Mutating a nanobody against a DUF4258 domain-containing protein

The target, a DUF4258 domain-containing protein from Actinomycetes: MISDVIEWDENNLDHACRRLTAVEIEQVISNAASYRRHRRYPDRVLFTDSAHGGKRATVVARYDAGRRRIRPITAWEEP

The starting nanobody, numbered sequentially along its chain: QVQLVESGGGLVQAGGSLRLSCAASGFTFSPEEMNWFRRAPGKEREFVAAIDLRRGTTFYTDSVQGRFTISRDHAKNTVSLQMNSLRPEDTAVYYCAAAVLSGSRLEYYWGQGTRVTVSA

Computed backbone of the complex, before any changes:
């Protein structure tokens, strides 16, 4: 099965995980049936779905479809 | 070989307390994050708490906020979950998980779980 790779390093890990854990962020991305493109920044996408336990959240990530890389930028819990 | 071993589970009456521990060994690199998940009978595994080991930032699911405390033991690679004011709905198998950065990917390791039963 070919899937896009969620990429982490020192440049995004701390920033992206200020409100949700890396585990929660990856669950949201994995559970999402679709994503929305950012209105202004075409390399950014938004995923909205559940993490474990039913928490709903949105993850903003940079998506490089040519390299099949998803780089989380930030995330927050939805009301 | 990487191993995560949970301990501290048991039977307790509602309103009581338990402290879970997770001992980690065999890691080449320290985990970025340690987590607790739980699975209640007939339900899916759910997130409970996490600690970011670089900054010490903690995260909790809403239903345990204010009752549970995740902490890092001064012993390396040991994480604890203090569970106070326990309720019957906290009954579950509790799993420790570690996220380790390997190259540019997070790799996840899981323990076998420890059972917590909270009686009315």
């Amino acid at each position: 099965m070919i899937s896009d790779v969620i990429e982490w390093d020192e440049n995004n890990l701390d920033h992206a995980c200020r409100r949700l854990t890396a585990v929660e962020i990856e669950q949201v991305i994995s559970n999402a049936a679709s994503y929305r493109r950012h209105r202004r920044y075409p390399d950014r996408v938004l995923f909205t779905d559940s993490a474990h336990g039913g928490k709903r959240a949105t993850v903003v990530a940079r998506y490089d479809a040519g390299r099949r890389r998803i780089r989380p930028i930030t995330a927050w819990e939805e009301p | 070989q990487v191993q995560l071993v949970e301990s501290g589970g048991g039977l307790v009456q509602a309103g009581g307390s338990l402290r879970l521990s997770c001992a980690a060994s065999g890691f080449t690199f320290s985990p970025e994050e340690m987590n607790w998940f739980r699975r209640a009978p007939g339900k899916e595994r759910e997130f409970v708490a996490a600690i970011d080991l670089r900054r010490g930032t903690t995260f909790y699911t809403d239903s345990v906020q204010g009752r549970f405390t995740i902490s890092r033991d001064h012993a390396k690679n040991t994480v604890s979950l203090q569970m106070n004011s326990l309720r019957p709905e906290d009954t579950a198998v509790y799993y420790c998980a570690a996220a380790v950065l390997s190259g540019s990917r997070l790799e996840y390791y899981w323990g076998q779980g420890t059972r917590v039963t909270v009686s009315a």

All structures and binding changes here are computed rather than measured, reflecting how a model judges each mutant's predicted interface.

What do L101→D and S104→G do in the binder's CDR3? Predicted affinity falls. L101 originally rests against target W8, while S104 touches target E7 and forms a backbone hydrogen bond with W8. The mutant cannot be placed reliably. A charge beside tryptophan or a floppier loop could be responsible.

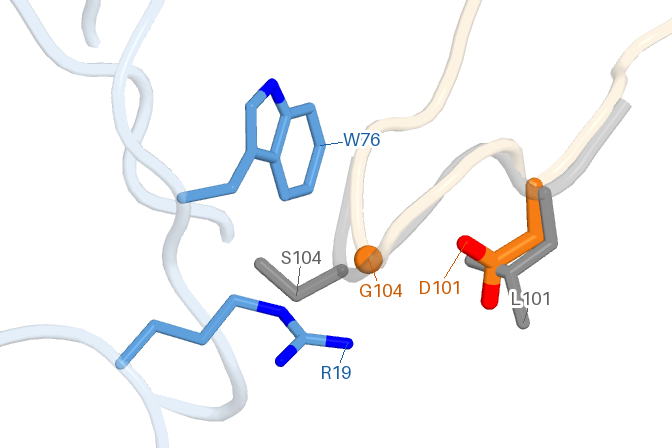
L101→D and S104→G with target R19 and W76, the old binder overlaid on the new pose; old side chains are gray, new ones orange and target residues blue. Dashes in these pictures mark polar contacts in a single prediction; the text counts only contacts that most of the models share.

How does the starting design respond to S104→K with L106→G? It is expected to become a weaker binder. L106 also lies against target W8, and glycine has no side chain to fill that space. The new binding position is uncertain, and the lysine may contribute too.

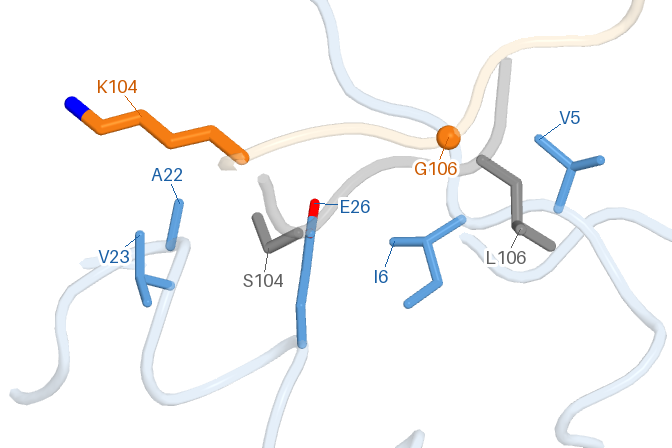
S104→K and L106→G with target V5, I6, A22, V23 and E26, overlaid in the mutant's pose.

What follows from E33→D in CDR1 and Y108→K in CDR3? Predicted affinity drops. Binder E33 hydrogen-bonds to the backbone of target A22 and V23, and Y108 covers target V23 and E26. No dependable arrangement emerges afterward; aspartate may be too short, or lysine a poor substitute for the ring.

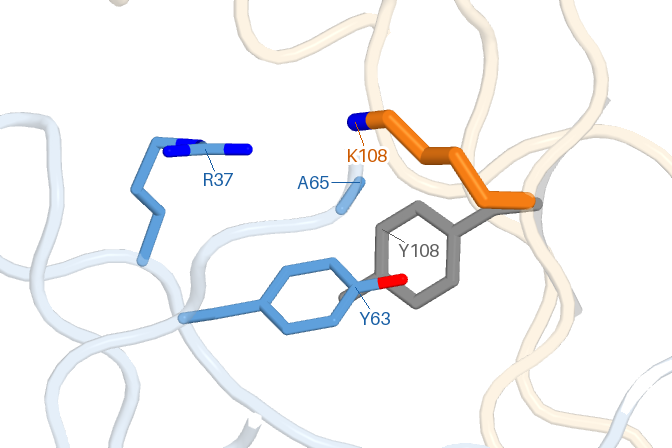
Y108→K with target R37, Y63 and A65, overlaid in the mutant's pose.

What if R54→Y is made in CDR2? A weaker binder is expected. The arginine only grazes target L13 and D14, yet the mutant has no convincing placement. Those light contacts do not explain the loss.

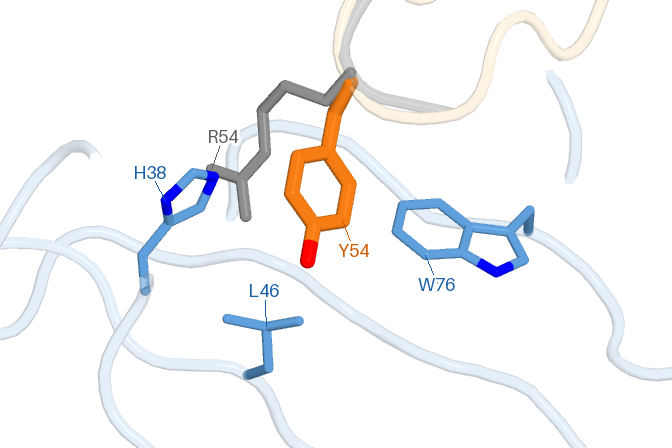
R54→Y with target H38, L46 and W76, overlaid in the mutant's pose.

How does E33→S with R55→N fare? Predicted affinity declines. Binder E33 bonds to the target backbone at A22 and V23, and R55 in CDR2 does so at D14. Both replacements are shorter and may not reach, though the new contacts are too uncertain to tell.

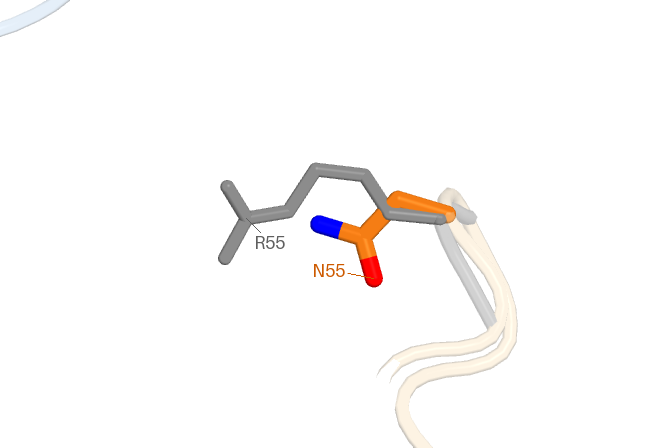
R55→N overlaid in the mutant's pose, with no target residue close enough to draw.

What comes of N35→F in CDR1 and R105→W in CDR3? The pair lowers predicted affinity. Binder N35 brushes target V23, and R105 leans on target V5. With the bulky rings, the model finds no clear fit, perhaps because one or both crowd the interface.

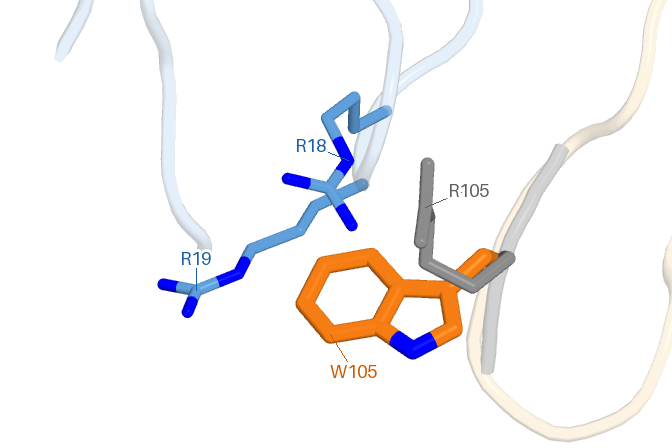
R105→W with target R18 and R19, overlaid in the mutant's pose.

What about A50→T in CDR2 with L106→Y? This mutant is expected to be a weaker binder, leaving the starting nanobody as the best design so far. Binder A50 sits against target T21, and L106 against target W8. Either site may lack room for a larger, more polar residue, but the mutant's geometry is unresolved.

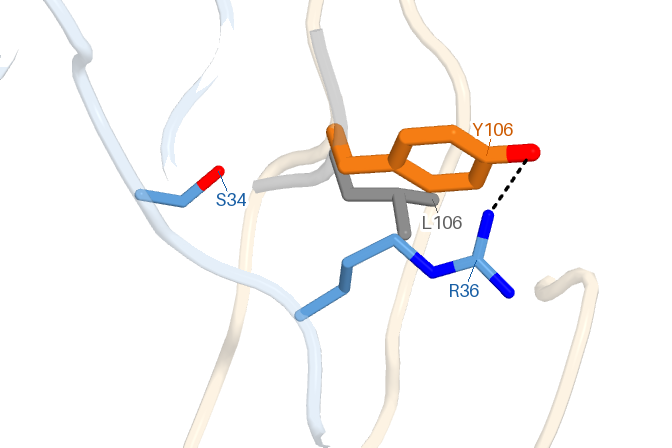
L106→Y with target S34 and R36, overlaid in the mutant's pose.

What does F29→R do in CDR1? Predicted affinity rises, and this becomes the best design so far. Neither side chain touches the target consistently here, so direct contact does not explain the gain. Elsewhere, binder R54 settles against target E10, and binder Y108 adds a hydrogen bond to target E26, which suggests an indirect effect on how the loops sit.

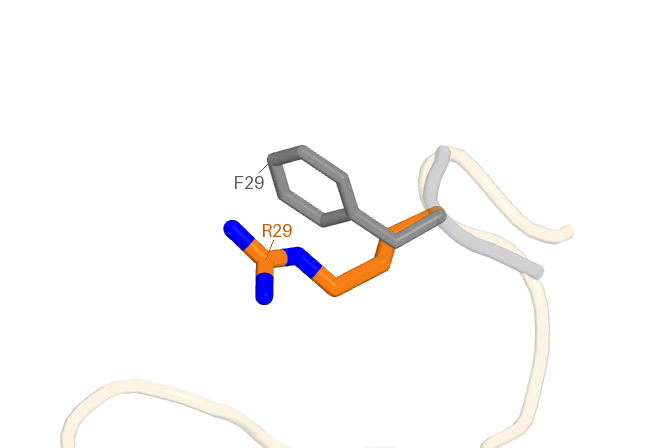
F29→R, with no target residue close enough to draw.

With R29 carried forward, how does Y108→D fare? Predicted affinity falls sharply. The tyrosine covers target V23 and E26 and hydrogen-bonds to the latter, whereas the mutant has no trustworthy placement. Aspartate probably gives up that packing while bringing a negative charge toward the glutamate.

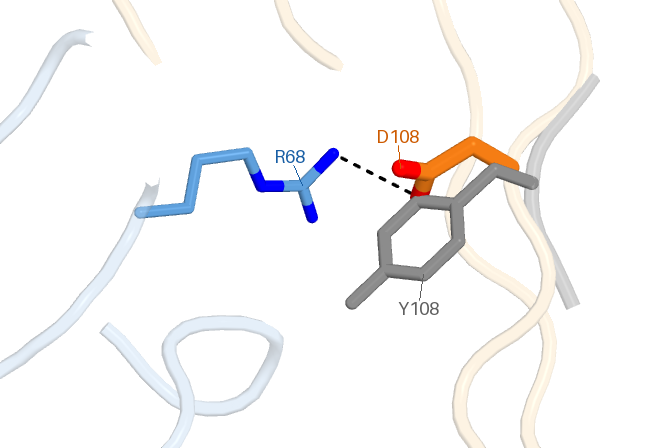
Y108→D with target R68, overlaid in the mutant's pose.

What happens with S104→W and L106→R? A much weaker binder is expected. Both original residues engage target W8, serine through its backbone and leucine by packing, and the new contacts are unclear. Tryptophan's bulk or arginine's charge in a nonpolar spot could disturb the fit.

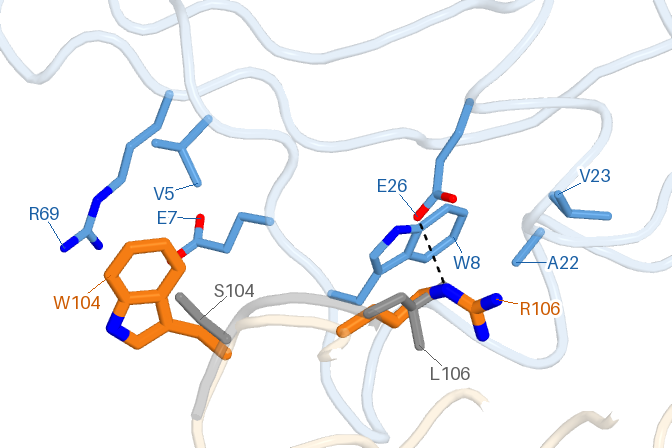
S104→W and L106→R with target V5, E7, W8, A22, V23, E26 and R69.

How do R55→L and L106→F affect the design? They cut predicted affinity steeply. In the best design so far, R55 only skims target L13 and D14, while L106 still rests on target W8. The mutant finds no settled position, and the loss of a positive charge cannot be separated from the addition of a rigid ring.

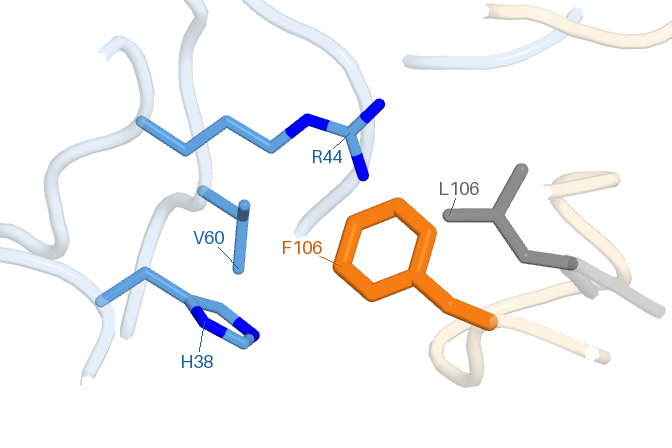
L106→F with target H38, R44 and V60, overlaid in the mutant's pose.

What is the effect of R54→E? The mutant is expected to be a far weaker binder. R54 now lies against target E10 and forms a salt bridge with it. Reversing the charge plausibly turns attraction into repulsion, although the resulting complex is too uncertain to show this.

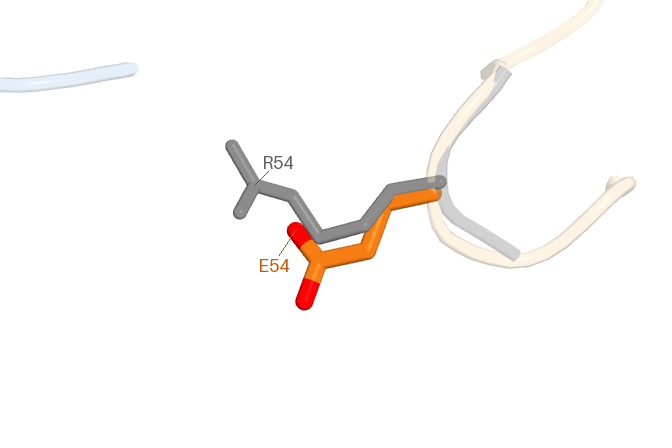
R54→E overlaid in the mutant's pose, with no target residue close enough to draw.

What does D52→N do in CDR2? Predicted affinity rises greatly, and N52 joins R29 in the best design so far. The aspartate has no consistent target contact at this stage, and the asparagine just brushes target C17. Nearby, binder E33, R55 and L106 gain packing against target A22, R18 and L13, respectively, while framework F37 loses its packing on target H52 and framework F47 on target T21. In the starting design, D52 lies close to the negative target D14, so removing its charge may let the loops settle more snugly.

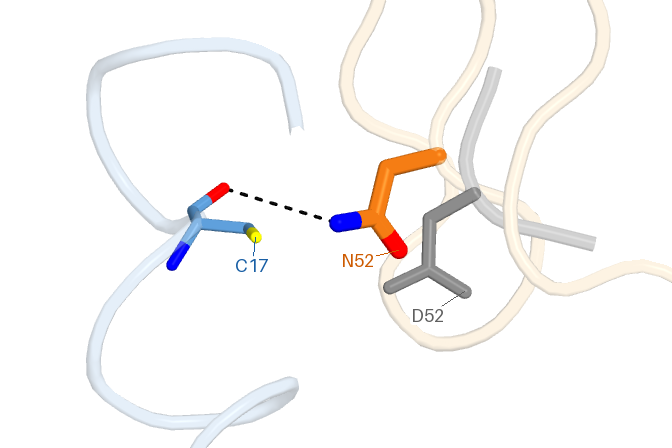
D52→N with target C17.

On that background, what comes of G103→S in CDR3? Predicted affinity goes down. The glycine grazes target W8, whereas the serine makes no lasting contact. Binder R55 gains packing on target D14, but binder R29 and R54 both lose the salt bridges they have by now with target E10, and R54 stops resting against it. These losses elsewhere may account for the decline.

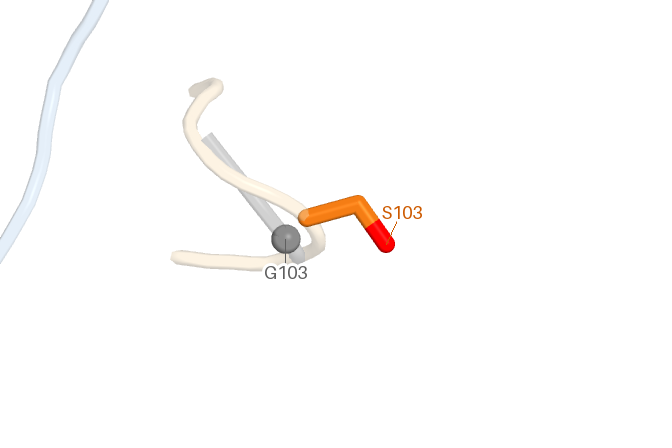
G103→S, with no target residue close enough to draw.

How does S104→D fare? It is expected to give a weaker binder. The aspartate keeps the backbone hydrogen bond with target W8 and adds a salt bridge to target R69, and framework F37 gains contact with target V23 and H52. Binder R55, however, comes away from target R18. The contacts do not clearly explain the result, and an extra salt bridge evidently need not raise predicted affinity.

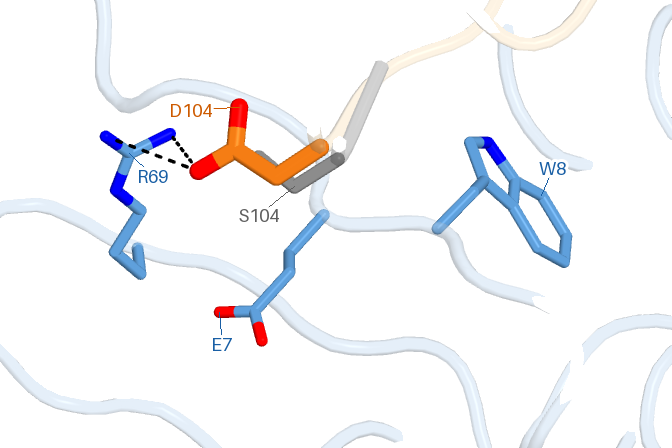
S104→D with target E7, W8 and R69.

What if Y108→N is made? Predicted affinity plunges. The tyrosine's packing on target V23 and E26 and its hydrogen bond to E26 give way to a faint touch on V23. Asparagine can form hydrogen bonds, but it seems too short to do the ring's work.

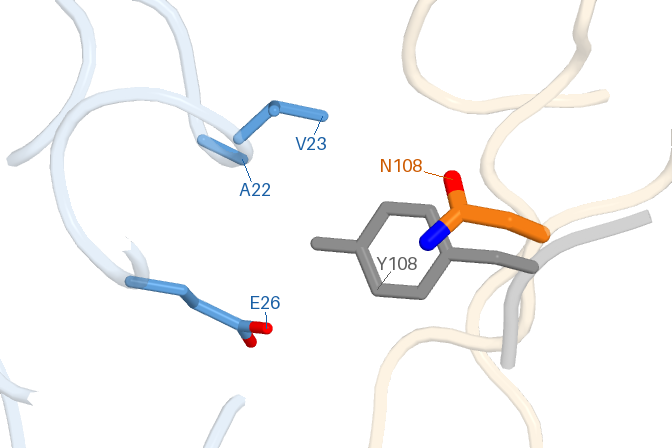
Y108→N with target A22, V23 and E26.

And what about Y108→G? Again, a much weaker binder is expected. Glycine keeps none of the tyrosine's contacts with target V23 and E26. Since aspartate, asparagine and glycine are all costly here, the missing ring and hydroxyl are a likelier common cause than charge.

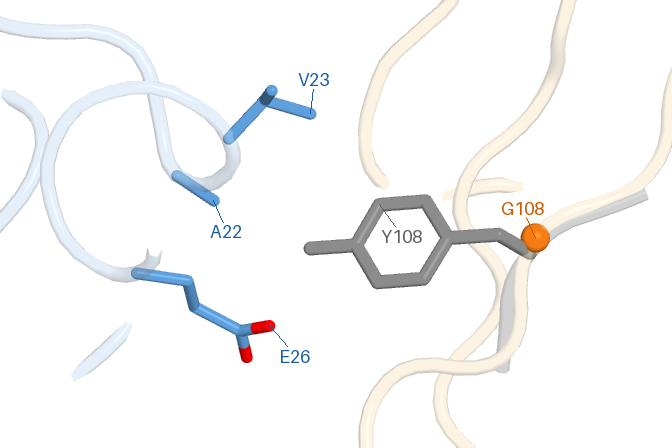
Y108→G with target A22, V23 and E26.

What results from E32→F in CDR1 together with G103→S? The mutant is expected to be a stronger binder, and both mutations are kept. E32 rests on target L13, while F32 covers both L13 and C17; binder position 103 grazes target W8 either way. Binder R54 gains a salt bridge to target D14 as R55 loses one. At target E10, binder L101 takes over packing from R54, and R29 loses its salt bridge. Because G103→S alone lowers predicted affinity on the same background, the gain points to E32→F, probably because its ring suits this nonpolar patch.

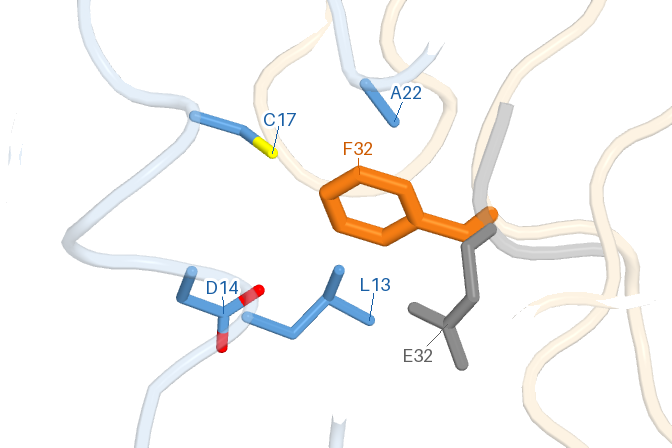
E32→F with target L13, D14, C17 and A22.

The best design overall carries F29→R, E32→F, D52→N and G103→S. Its interface is modelled with confidence, and its predicted affinity is far above that of the starting nanobody.

Its sequence: QVQLVESGGGLVQAGGSLRLSCAASGFTRSPFEMNWFRRAPGKEREFVAAINLRRGTTFYTDSVQGRFTISRDHAKNTVSLQMNSLRPEDTAVYYCAAAVLSSSRLEYYWGQGTRVTVSA

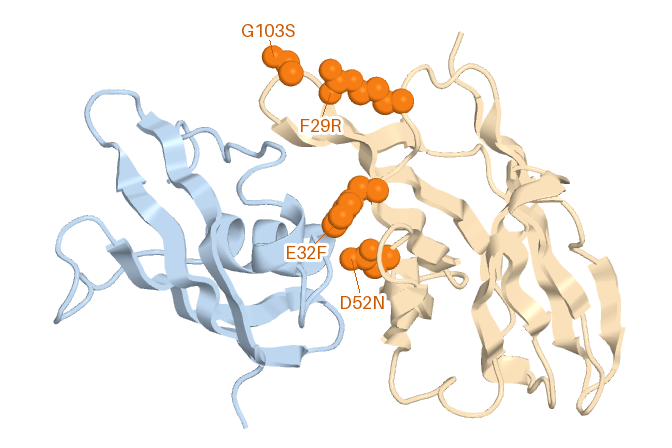
The whole final complex, with the target pale blue, the binder pale orange and side chains that differ from the start as orange spheres.

What, then, does this target want from a binder? The predictions favor nonpolar cover for target W8, L13 and C17, supplied by binder L101, L106 and F32, and a tyrosine at binder position 108 that lies over target V23 and hydrogen-bonds to target E26. Binder F59 adds packing along target R19 to T21, and F47 on target H52, though neither is tested by mutation. Around the acidic target E10 and D14, the predictions favor arginine at binder position 54 and neutral asparagine at 52, with arginine at 29 perhaps helping indirectly. Binder E33, R55 and S104 supply hydrogen bonds to the target backbone.

The predictions disfavor a negative charge at binder position 52, 54 or 104, a small residue at 108, and G103→S on its own. Every replacement of binder E33, R55, L101 or L106 also accompanies lower predicted affinity, but always alongside another mutation, so the case for keeping each is less direct.